The target is a protein from Streptomycetaceae that contains a BetI-type transcriptional repressor C-terminal domain. Its binding site is a largely helical surface on which hydrophobic side chains lie among charged ones. The binder is an antibody Fv of 225 residues.

Target sequence: MLSRQVPARERLDAFVDLYLPDGHRDPRWTLWLEVWNRSTTADDETRVRQRELELAWHRDLVALLAEGISRGEFRAVDADRFAVRTRALLDGFGTYLVVGLPGIDREQVLGHVGEHLDTSLLPASSI

Starting design: VH: EVQLQQSGTVLARPGTSVKMSCKASGYTLKFYAMHWVKQRPGQGLEWIGSIYPLEGDINYKQKFKGKAKLTAVTSASTAYMEVNSLTNEDSAVYYCTRKYFAGMLDYWGQGTLVTVSA VL: DIQMTQTTSSLSASLGDRVTIGCRASQDVLFMLNWYQQKPDGAVRLLIYYILILQSGVPSRFSGSGSGTHFSLTISNLEQEDIGTYFCHQLLSSTATFGSGTKLEIK

Modelled complex:
């Protein structure tokens, strides 16, 4: 991790990079998709594990957003609601990458996510 | 750079309390949970609890409820742990460590040695 | 709480050896399983997170594997600096849990 205070936007990039799969058949995401696949028929134990993991990611993203907002680096958005929407976007693109959809690669996904973050979070004065 | 600087060695008498500090630099304490870990001589790492200042969330391992008290002063970038009613079993090194993304405890303090003796 | 078990408390090996340290969880921790190294002087550092991803600055001779409830840390080509105690750790539940540790010594 960086040894100095890092701009909140760069920390958000690091979060996105950690969240997304490396690409087709990423082992972590393959396991995660198996959890999702079972959730429609899953017992209570499986649903608890899924909820715990989703909550952990959600809390990490909320904390990152709240820090950026408090430092004036991001617009004053509702961090919890923004995190819900951003994670849905990341889950969608992550799924595309891990299943290997033709015509979609990691560079394109990072570009899409980056544009969303820039247009939604950056203060008007930096546009 | 992220650093966790812990307070110095404590020599304490049984039945008293000790309050130790963990000063964070290189990041904003408010937005990341601080975890505390105990290690008795020759033994492994034992989780005590955590404090997350942003949400005011404090969690303890059951055996430490009422024994340890976690606080944080975000304006001073410092987390604290107080251990009360000291006995010889409280003689240990106590670590603070920052929780980062993905459950990582990515930076550790140097430890505070507490020795309890009559 | 999720209990973490490391059945091997100590392990002796020679320089250059390949060493494997095991860890079991009482419940599925998905991929939220990390490994820590404690040096003889007491310093602790994160080695591996998400079962298999190396922390920055950790040599590539370290690797992790496993899934669900069974996990392994492997050190290939053992070096003198690898002396220490290795802990597995989970933070999927609301409380963190460390394994009991495996002390690695060089013969």
């Amino acid at each position: 991790m960086l040894s100095r205070q890092v701009p909140a936007r760069e920390r958000l990039d690091a979060f996105v990079d950690l969240y997304l799969p490396d690409g087709h058949r990423d082992p972590r995401w393959t396991l995660w998709l198996e959890v999702w696949n079972r959730s429609t028929t899953a017992d209570d134990e499986t649903r608890v594990r899924q909820r715990e993991l989703e909550l952990a990611w959600h809390r990490d993203l909320v904390a990152l957003l709240a820090e950026g907002i408090s430092r004036g680096e991001f617009r004053a958005v509702d961090a919890d609601r923004f995190a819900v929407r951003t994670r849905a976007l990341l889950d969608g693109f992550g799924t595309y990458l891990v299943v290997g959809l033709p015509g979609i690669d990691r560079e394109q996904v990072l570009g899409h996510v980056g544009e969303h973050l820039d247009t939604s979070l950056l203060p008007a004065s930096s546009i | 750079e992220v650093q966790l600087q812990q307070s110095g060695t404590v020599l304490a008498r049984p039945g008293t309390s000790v309050k130790m500090s963990c000063k964070a630099s290189g990041y904003t304490l408010k937005f990341y949970a601080m975890h505390w870990v105990k290690q008795r001589p020759g033994q492994g790492l034992e989780w005590i609890g955590s404090i997350y200042p942003l949400e005011g969330d404090i969690n303890y391992k059951q055996k430490f409820k009422g024994k340890a008290k976690l606080t944080a002063v975000t304006s001073a970038s410092t987390a604290y742990m107080e251990v009360n009613s000291l006995t010889n079993e409280d003689s240990a090194v106590y670590y603070c460590t920052r929780k980062y993304f993905a459950g990582m405890l990515d930076y550790w303090g140097q430890g505070t040695l507490v020795t309890v003796s009559a | 709480d999720i209990q973490m078990t490391q059945t091997t408390s100590s392990l002796s090996a020679s320089l250059g050896d390949r060493v494997t340290i095991g860890c079991r969880a009482s419940q599925d921790v998905l991929f939220m399983l990390n490994w820590y190294q404690q040096k003889p002087d007491g310093a602790v550092r994160l080695l591996i997170y998400y079962i298999l991803i190396l922390q920055s600055g950790v040599p590539s001779r370290f690797s992790g594997s496993g899934s669900g409830t069974h996990f392994s840390l492997t050190i290939s080509n053992l070096e003198q600096e690898d002396i220490g105690t290795y802990f597995c750790h989970q933070l999927l539940s609301s409380t963190a849990t460390f394994g009991s540790g495996t002390k690695l010594e060089i013969k």

Binder residues carry the prefix VH or VL, target residues carry none, and numbering runs sequentially along each chain. All structures and binding outcomes here are predictions from modelled interfaces, not measurements.

In the starting model, VH F101 of CDR-H3 rests against F15, D60 and L64, while VH K99 forms a salt bridge with D60. VL supplies aromatic and aliphatic side chains around L18, R28, L53 and W57.

## Design 1: VH F31Y/D57E

VH F31 in CDR-H1 lies against E67, and VH D57 in CDR-H2 only just reaches R59. VH F31Y/D57E merits attention because it improves predicted binding over the starting design.

VH Y31 contacts A63, A66 and E67 and hydrogen-bonds to S70. VH E57 forms a salt bridge with R59, which also gains a bridge to VH E55 and contact with VH Y52. The added hydroxyl and the longer acidic side chain probably bring polar partners within reach, although their contributions cannot be separated. Both substitutions are carried forward.

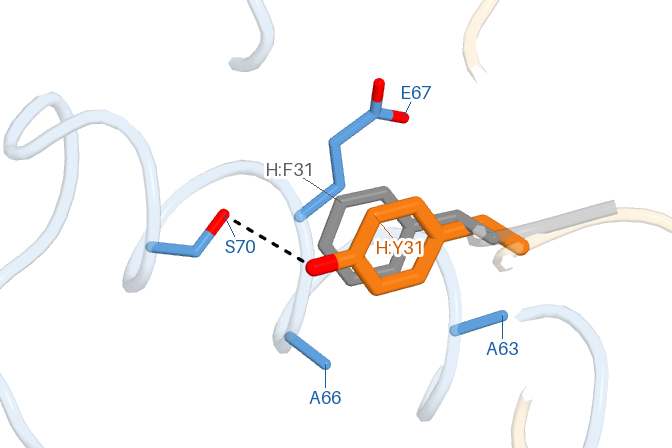
VH F31Y beside A63, A66, E67 and S70, with the old side chain in gray, the new one in orange and target residues in blue. In every panel, a dashed line is a polar contact in that particular model; the text counts only contacts that most of the models share.

## Design 2: VH L54F

VH L54 in CDR-H2 rests on A63. In the presence of VH L54F, predicted binding appears enhanced relative to the best design so far.

The phenylalanine spans V62, A63 and A66. These small nonpolar residues plausibly offer a shallow surface that a broad ring covers better than leucine does. A hydrogen bond from VH Y32 to R11 disappears, but the substitution is retained.

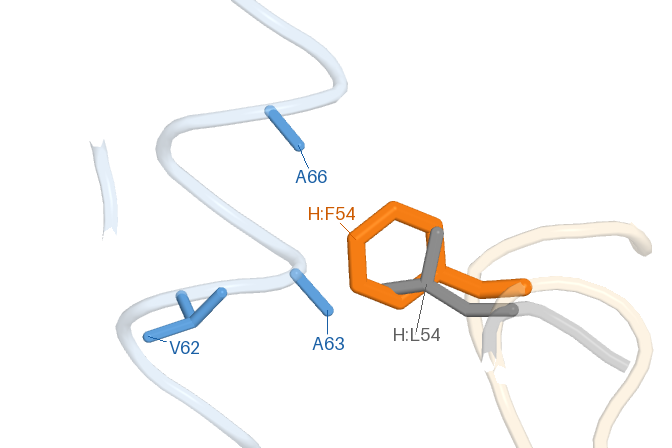
VH L54F with target residues V62, A63 and A66.

## Design 3: VH Y27H and VL Y50V

VH Y27 in CDR-H1 grazes Q5, whereas VL Y50 in CDR-L2 lies against L18, R28 and W57. Against the best design so far, the variant with VH Y27H and VL Y50V is predicted to bind far more weakly.

VH H27 remains marginal, and VL V50 keeps only R28. Valine is probably too short to replace the ring against L18 and W57, though the VH substitution may also contribute. Neither is kept.

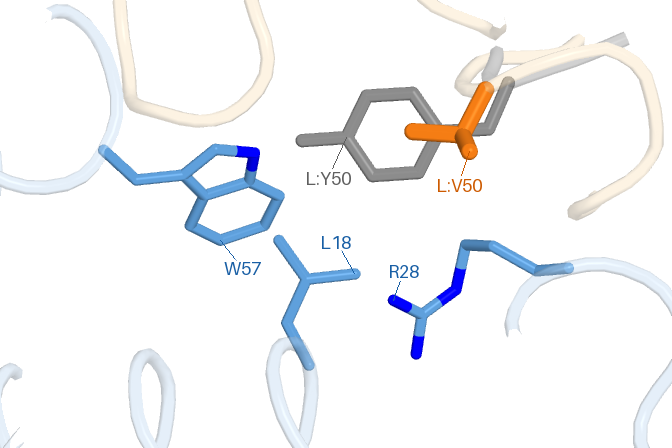
VL Y50V with target residues L18, R28 and W57.

## Design 4: VH T28S

VH T28 in CDR-H1 hydrogen-bonds to Q5 and E67. With VH T28S, computed binding holds roughly steady.

Serine loses these bonds and merely brushes E67. They seem to add little, perhaps because water can satisfy the same polar groups. The substitution is not adopted.

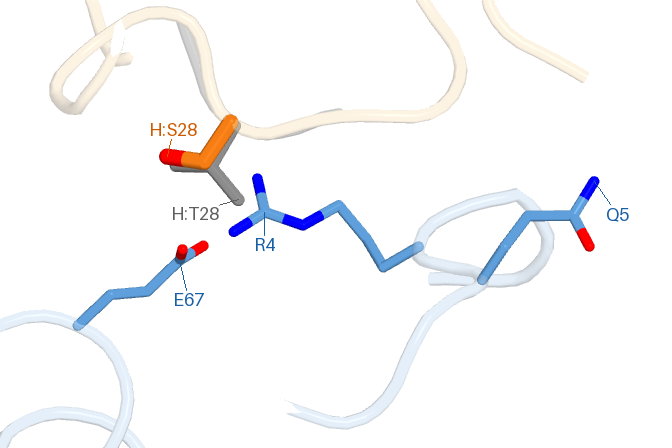
VH T28S with target residues R4, Q5 and E67.

## Design 5: VH F54R

VH F54 covers V62, A63 and A66. In terms of predicted binding, VH F54R is a large step backward from the best design so far.

Arginine makes only glancing contact with V62 and A63, and some packing elsewhere lapses, including that of VL L30 against V35. A flexible, charged side chain is likely a poor match for this nonpolar patch, so phenylalanine stays.

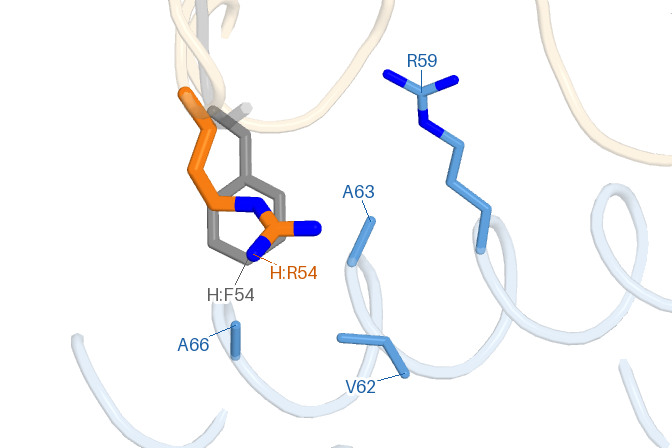
VH F54R with target residues R59, V62, A63 and A66.

## Design 6: VH Y31R/E57T and VL L30S

VH Y31 contacts A63, A66, E67 and S70, VH E57 pairs with R59, and VL L30 in CDR-L1 sits against V35, R49 and L53. Predicted affinity after VH Y31R/E57T and VL L30S stands far below that of the best design so far.

VH R31 gains a salt bridge with E67 and hydrogen bonds to V6 and R11, but its charge sits close to the positive R11 and R71. VH T57 loses R59, and VL S30 scarcely reaches V35 and L53. Repulsion, the lost ion pair and reduced packing may all contribute, and none of the substitutions is kept.

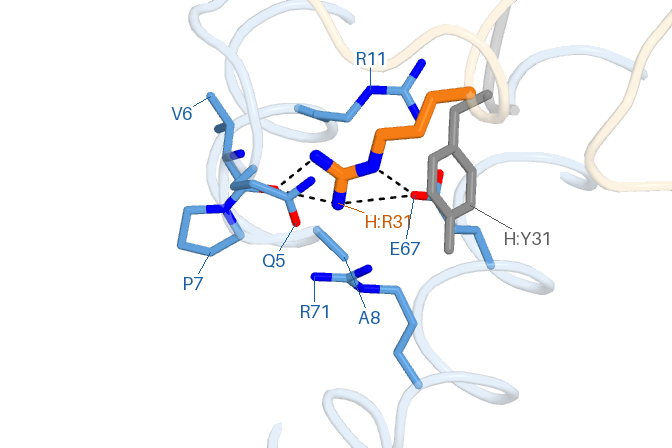
VH Y31R near V6, R11, E67 and R71, with the old binder laid onto the new pose.

## Design 7: VH G26S

VH G26 in CDR-H1 has no consistent contact with the target. VH G26S is instructive because it leaves predicted binding essentially unchanged.

Serine only skims R4 and Q5, which suggests a position too peripheral for so small an addition to matter. New contacts from VH Y32 to R11 and from VH F101 to A14 bring no evident benefit, and glycine is retained.

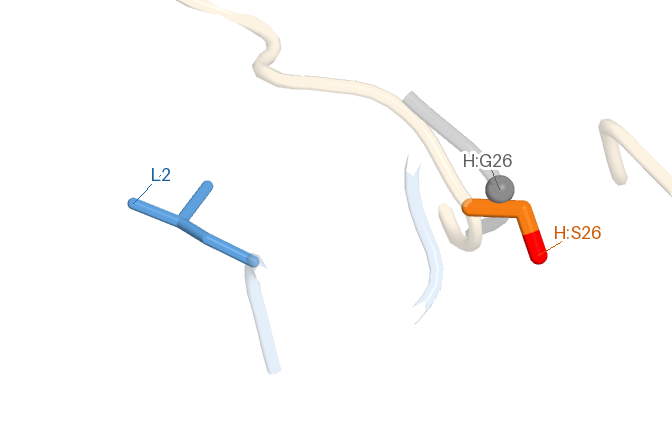
VH G26S with target residue L2.

## Design 8: VH F54L and VL L30V/F31G

VH F54 covers V62, A63 and A66. In CDR-L1, VL L30 meets V35, R49 and L53, and VL F31 meets R28, W32, L53 and W57. In the presence of VH F54L and VL L30V/F31G, modelled binding appears greatly diminished.

VH L54 keeps only A63, VL V30 keeps only R49, and VL G31 has no stable contact. The salt bridge from VL D28 to R38 also breaks. Design 2 already favors phenylalanine over leucine at VH 54, and stripping hydrophobic bulk from CDR-L1 probably adds to the cost. The set is discarded.

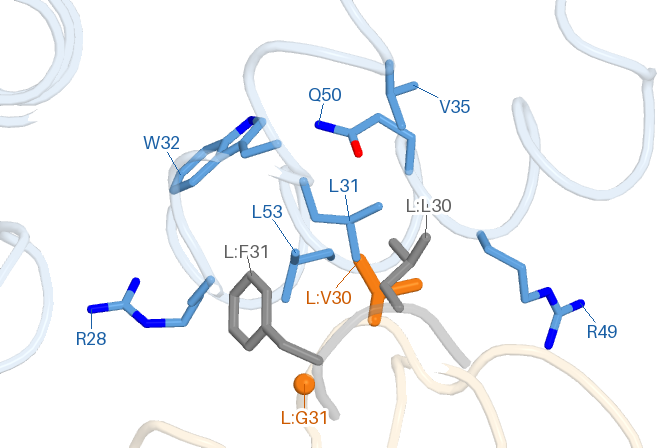
VL L30V/F31G with target residues including R28, W32, V35, R49 and L53.

## Design 9: VH Y52N

VH Y52 in CDR-H2 lies against R59. Compared with the best design so far, VH Y52N gives much weaker predicted binding.

Asparagine hardly reaches R59, and some distant contacts lapse, including a backbone hydrogen bond from VL D28 to R49. The ring may cover the arginine or support the shape of CDR-H2 in a way that a small polar side chain cannot. Tyrosine stays.

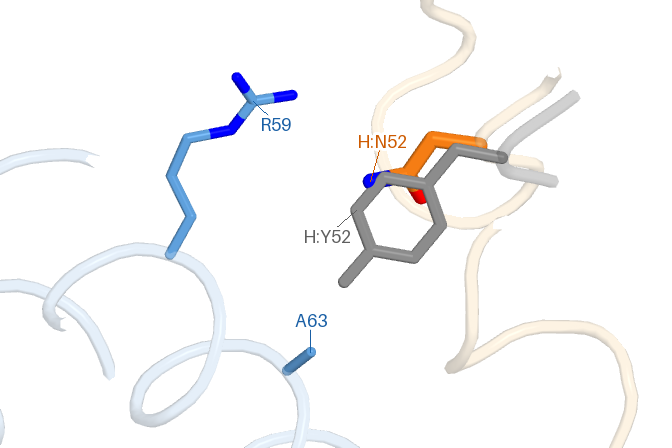
VH Y52N with target residues R59 and A63.

## Design 10: VH F54N/Y100F and VL D28Y

VH F54 rests on V62, A63 and A66, and VH Y100 in CDR-H3 grazes A14 and D60. VL D28 in CDR-L1 has a salt bridge with R38 and a backbone hydrogen bond to R49. With VH F54N/Y100F and VL D28Y, computed binding weakens sharply.

VH N54 makes no lasting contact, VH F100 remains marginal, and VL Y28 trades its polar interactions for packing against target L31. Uncovering the nonpolar patch and removing the partner of R38 are both plausible causes. Nothing is carried forward.

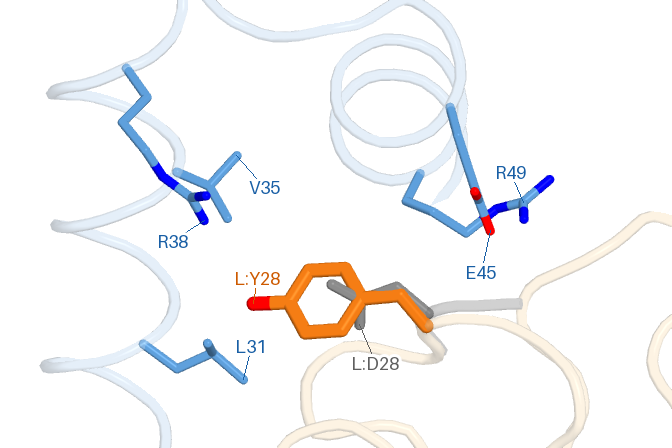
VL D28Y with target residues L31, V35, R38, E45 and R49.

## Design 11: VH E55P and VL L30G/S93G

VH E55 in CDR-H2 forms a salt bridge with R59, VL L30 contacts V35, R49 and L53, and VL S93 in CDR-L3 brushes E52. For predicted binding, VH E55P with VL L30G/S93G is a major step backward from the best design so far.

The variant cannot be placed reliably on the target, so its contacts offer no explanation. On general grounds, proline removes the charge and restricts the backbone, while the glycines remove side chains and may loosen their loops. All are set aside.

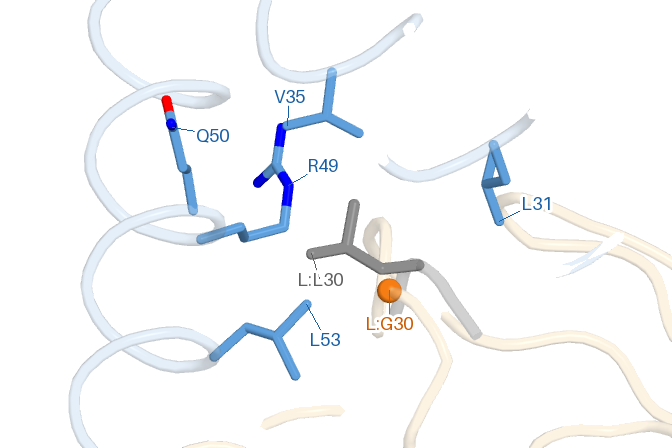
VL L30G near V35, R49 and L53, with the variant laid onto the earlier design's pose.

## Design 12: VH T28N/Y32Q/M104I

In CDR-H1, VH T28 hydrogen-bonds to Q5 and E67, and VH Y32 lightly touches R11 and E67. VH M104 in CDR-H3 rests on L18. Predicted affinity after VH T28N/Y32Q/M104I stands above that of the best design so far.

Each new side chain makes only slight contact. Elsewhere, VH F101 gains A14 and VH A102 shifts from W57 to A56, while VH Y31 loses its packing against A63 and VH Y52 its packing against R59. CDR-H3 may settle more favorably, but the contacts do not clearly explain the gain, and no single substitution can be credited. The whole set is carried forward.

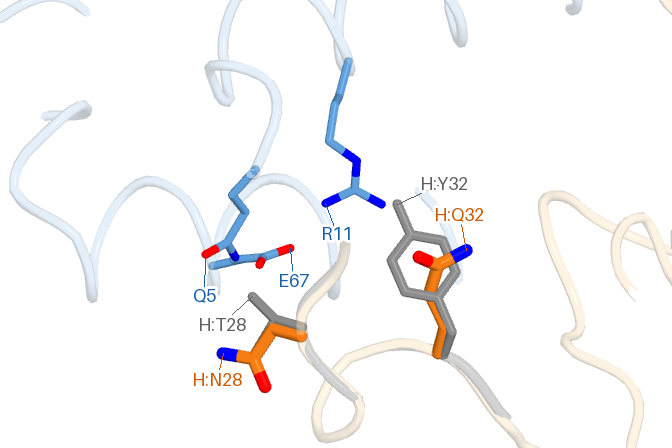
VH T28N/Y32Q with target residues Q5, R11 and E67.

## Design 13: VH Y52F and VL I53R

VH Y52 now only grazes R59 and A63, as VL I53 in CDR-L2 does L18. Pairing VH Y52F with VL I53R is of interest because predicted binding hardly moves.

VH F52 keeps the same light contacts, consistent with the ring mattering more than its hydroxyl. VL R53 forms salt bridges with D22 and D26 but approaches R28, so repulsion and the cost of shedding water may cancel the benefit. Neither substitution is adopted.

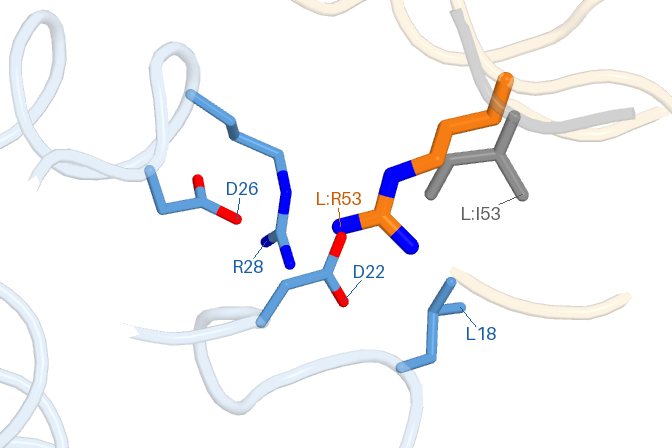
VL I53R with target residues L18, D22, D26 and R28.

## Design 14: VH Y52M/F101N and VL I53L

VH F101 in CDR-H3 sits among A14, F15, L18, D60 and L64. VH Y52 skims R59 and A63, and VL I53 skims L18. In the presence of VH Y52M/F101N and VL I53L, predicted binding appears diminished.

VH N101 retains only F15 and L18, while VH M52 just reaches A63 and VL L53 just reaches R28. Asparagine probably fills the largely hydrophobic site less well than phenylalanine, although losing the ring at VH 52 could also matter. The substitutions are not kept.

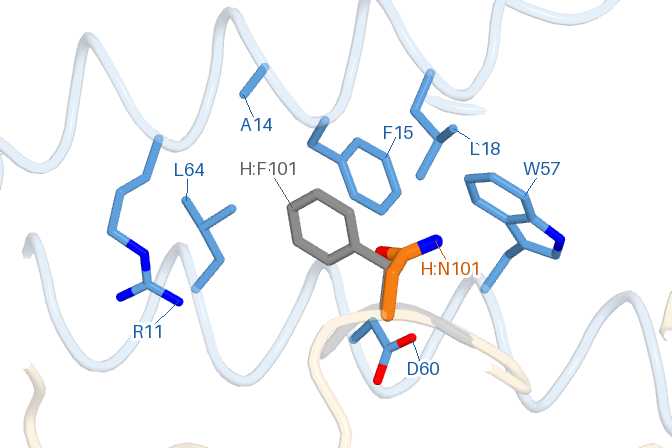
VH F101N with target residues including A14, F15, L18, D60 and L64.

## The final design and the target's preferences

Design 12 is the best overall, combining VH T28N/F31Y/Y32Q/L54F/D57E/M104I with an unchanged VL. Its interface is modelled with confidence, and its predicted binding is far better than that of the starting design.

Final design: VH: EVQLQQSGTVLARPGTSVKMSCKASGYNLKYQAMHWVKQRPGQGLEWIGSIYPFEGEINYKQKFKGKAKLTAVTSASTAYMEVNSLTNEDSAVYYCTRKYFAGILDYWGQGTLVTVSA VL: DIQMTQTTSSLSASLGDRVTIGCRASQDVLFMLNWYQQKPDGAVRLLIYYILILQSGVPSRFSGSGSGTHFSLTISNLEQEDIGTYFCHQLLSSTATFGSGTKLEIK

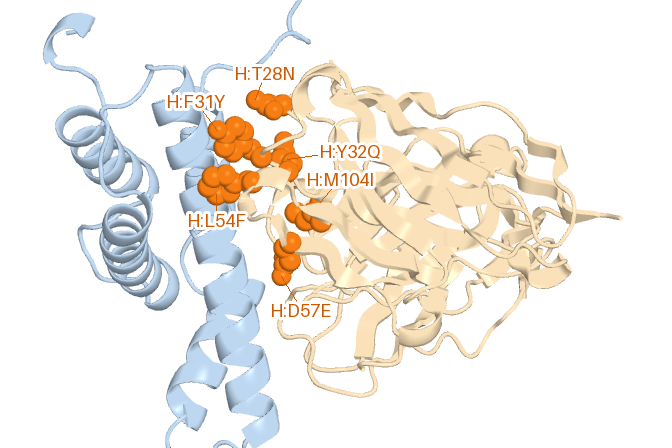
The whole final complex, with the target in pale blue, the binder in pale orange and side chains that differ from the start as orange spheres.

The predictions favor aromatic side chains over the target's nonpolar patches. The clearest case is VH F54 on V62, A63 and A66, which outperforms both leucine and arginine in single substitutions. Designs with several substitutions point less directly to VH F101 at F15 and L64, VL Y50 at L18 and W57, VL L30 and VL F31 at target L53, and VH Y31, whose hydroxyl can reach S70. A ring also seems preferred at VH 52, despite its light final contact.

Around this packing, the favored designs match charges: VH E55 and VH E57 with R59, VH K99 with D60, and VL D28 with R38. VH 26 and VH 28 tolerate small polar residues. The predictions argue against shrinking the hydrophobic contact residues or making them polar, and they suggest caution in placing arginine near the target's own arginines, where even a new salt bridge need not improve expected binding.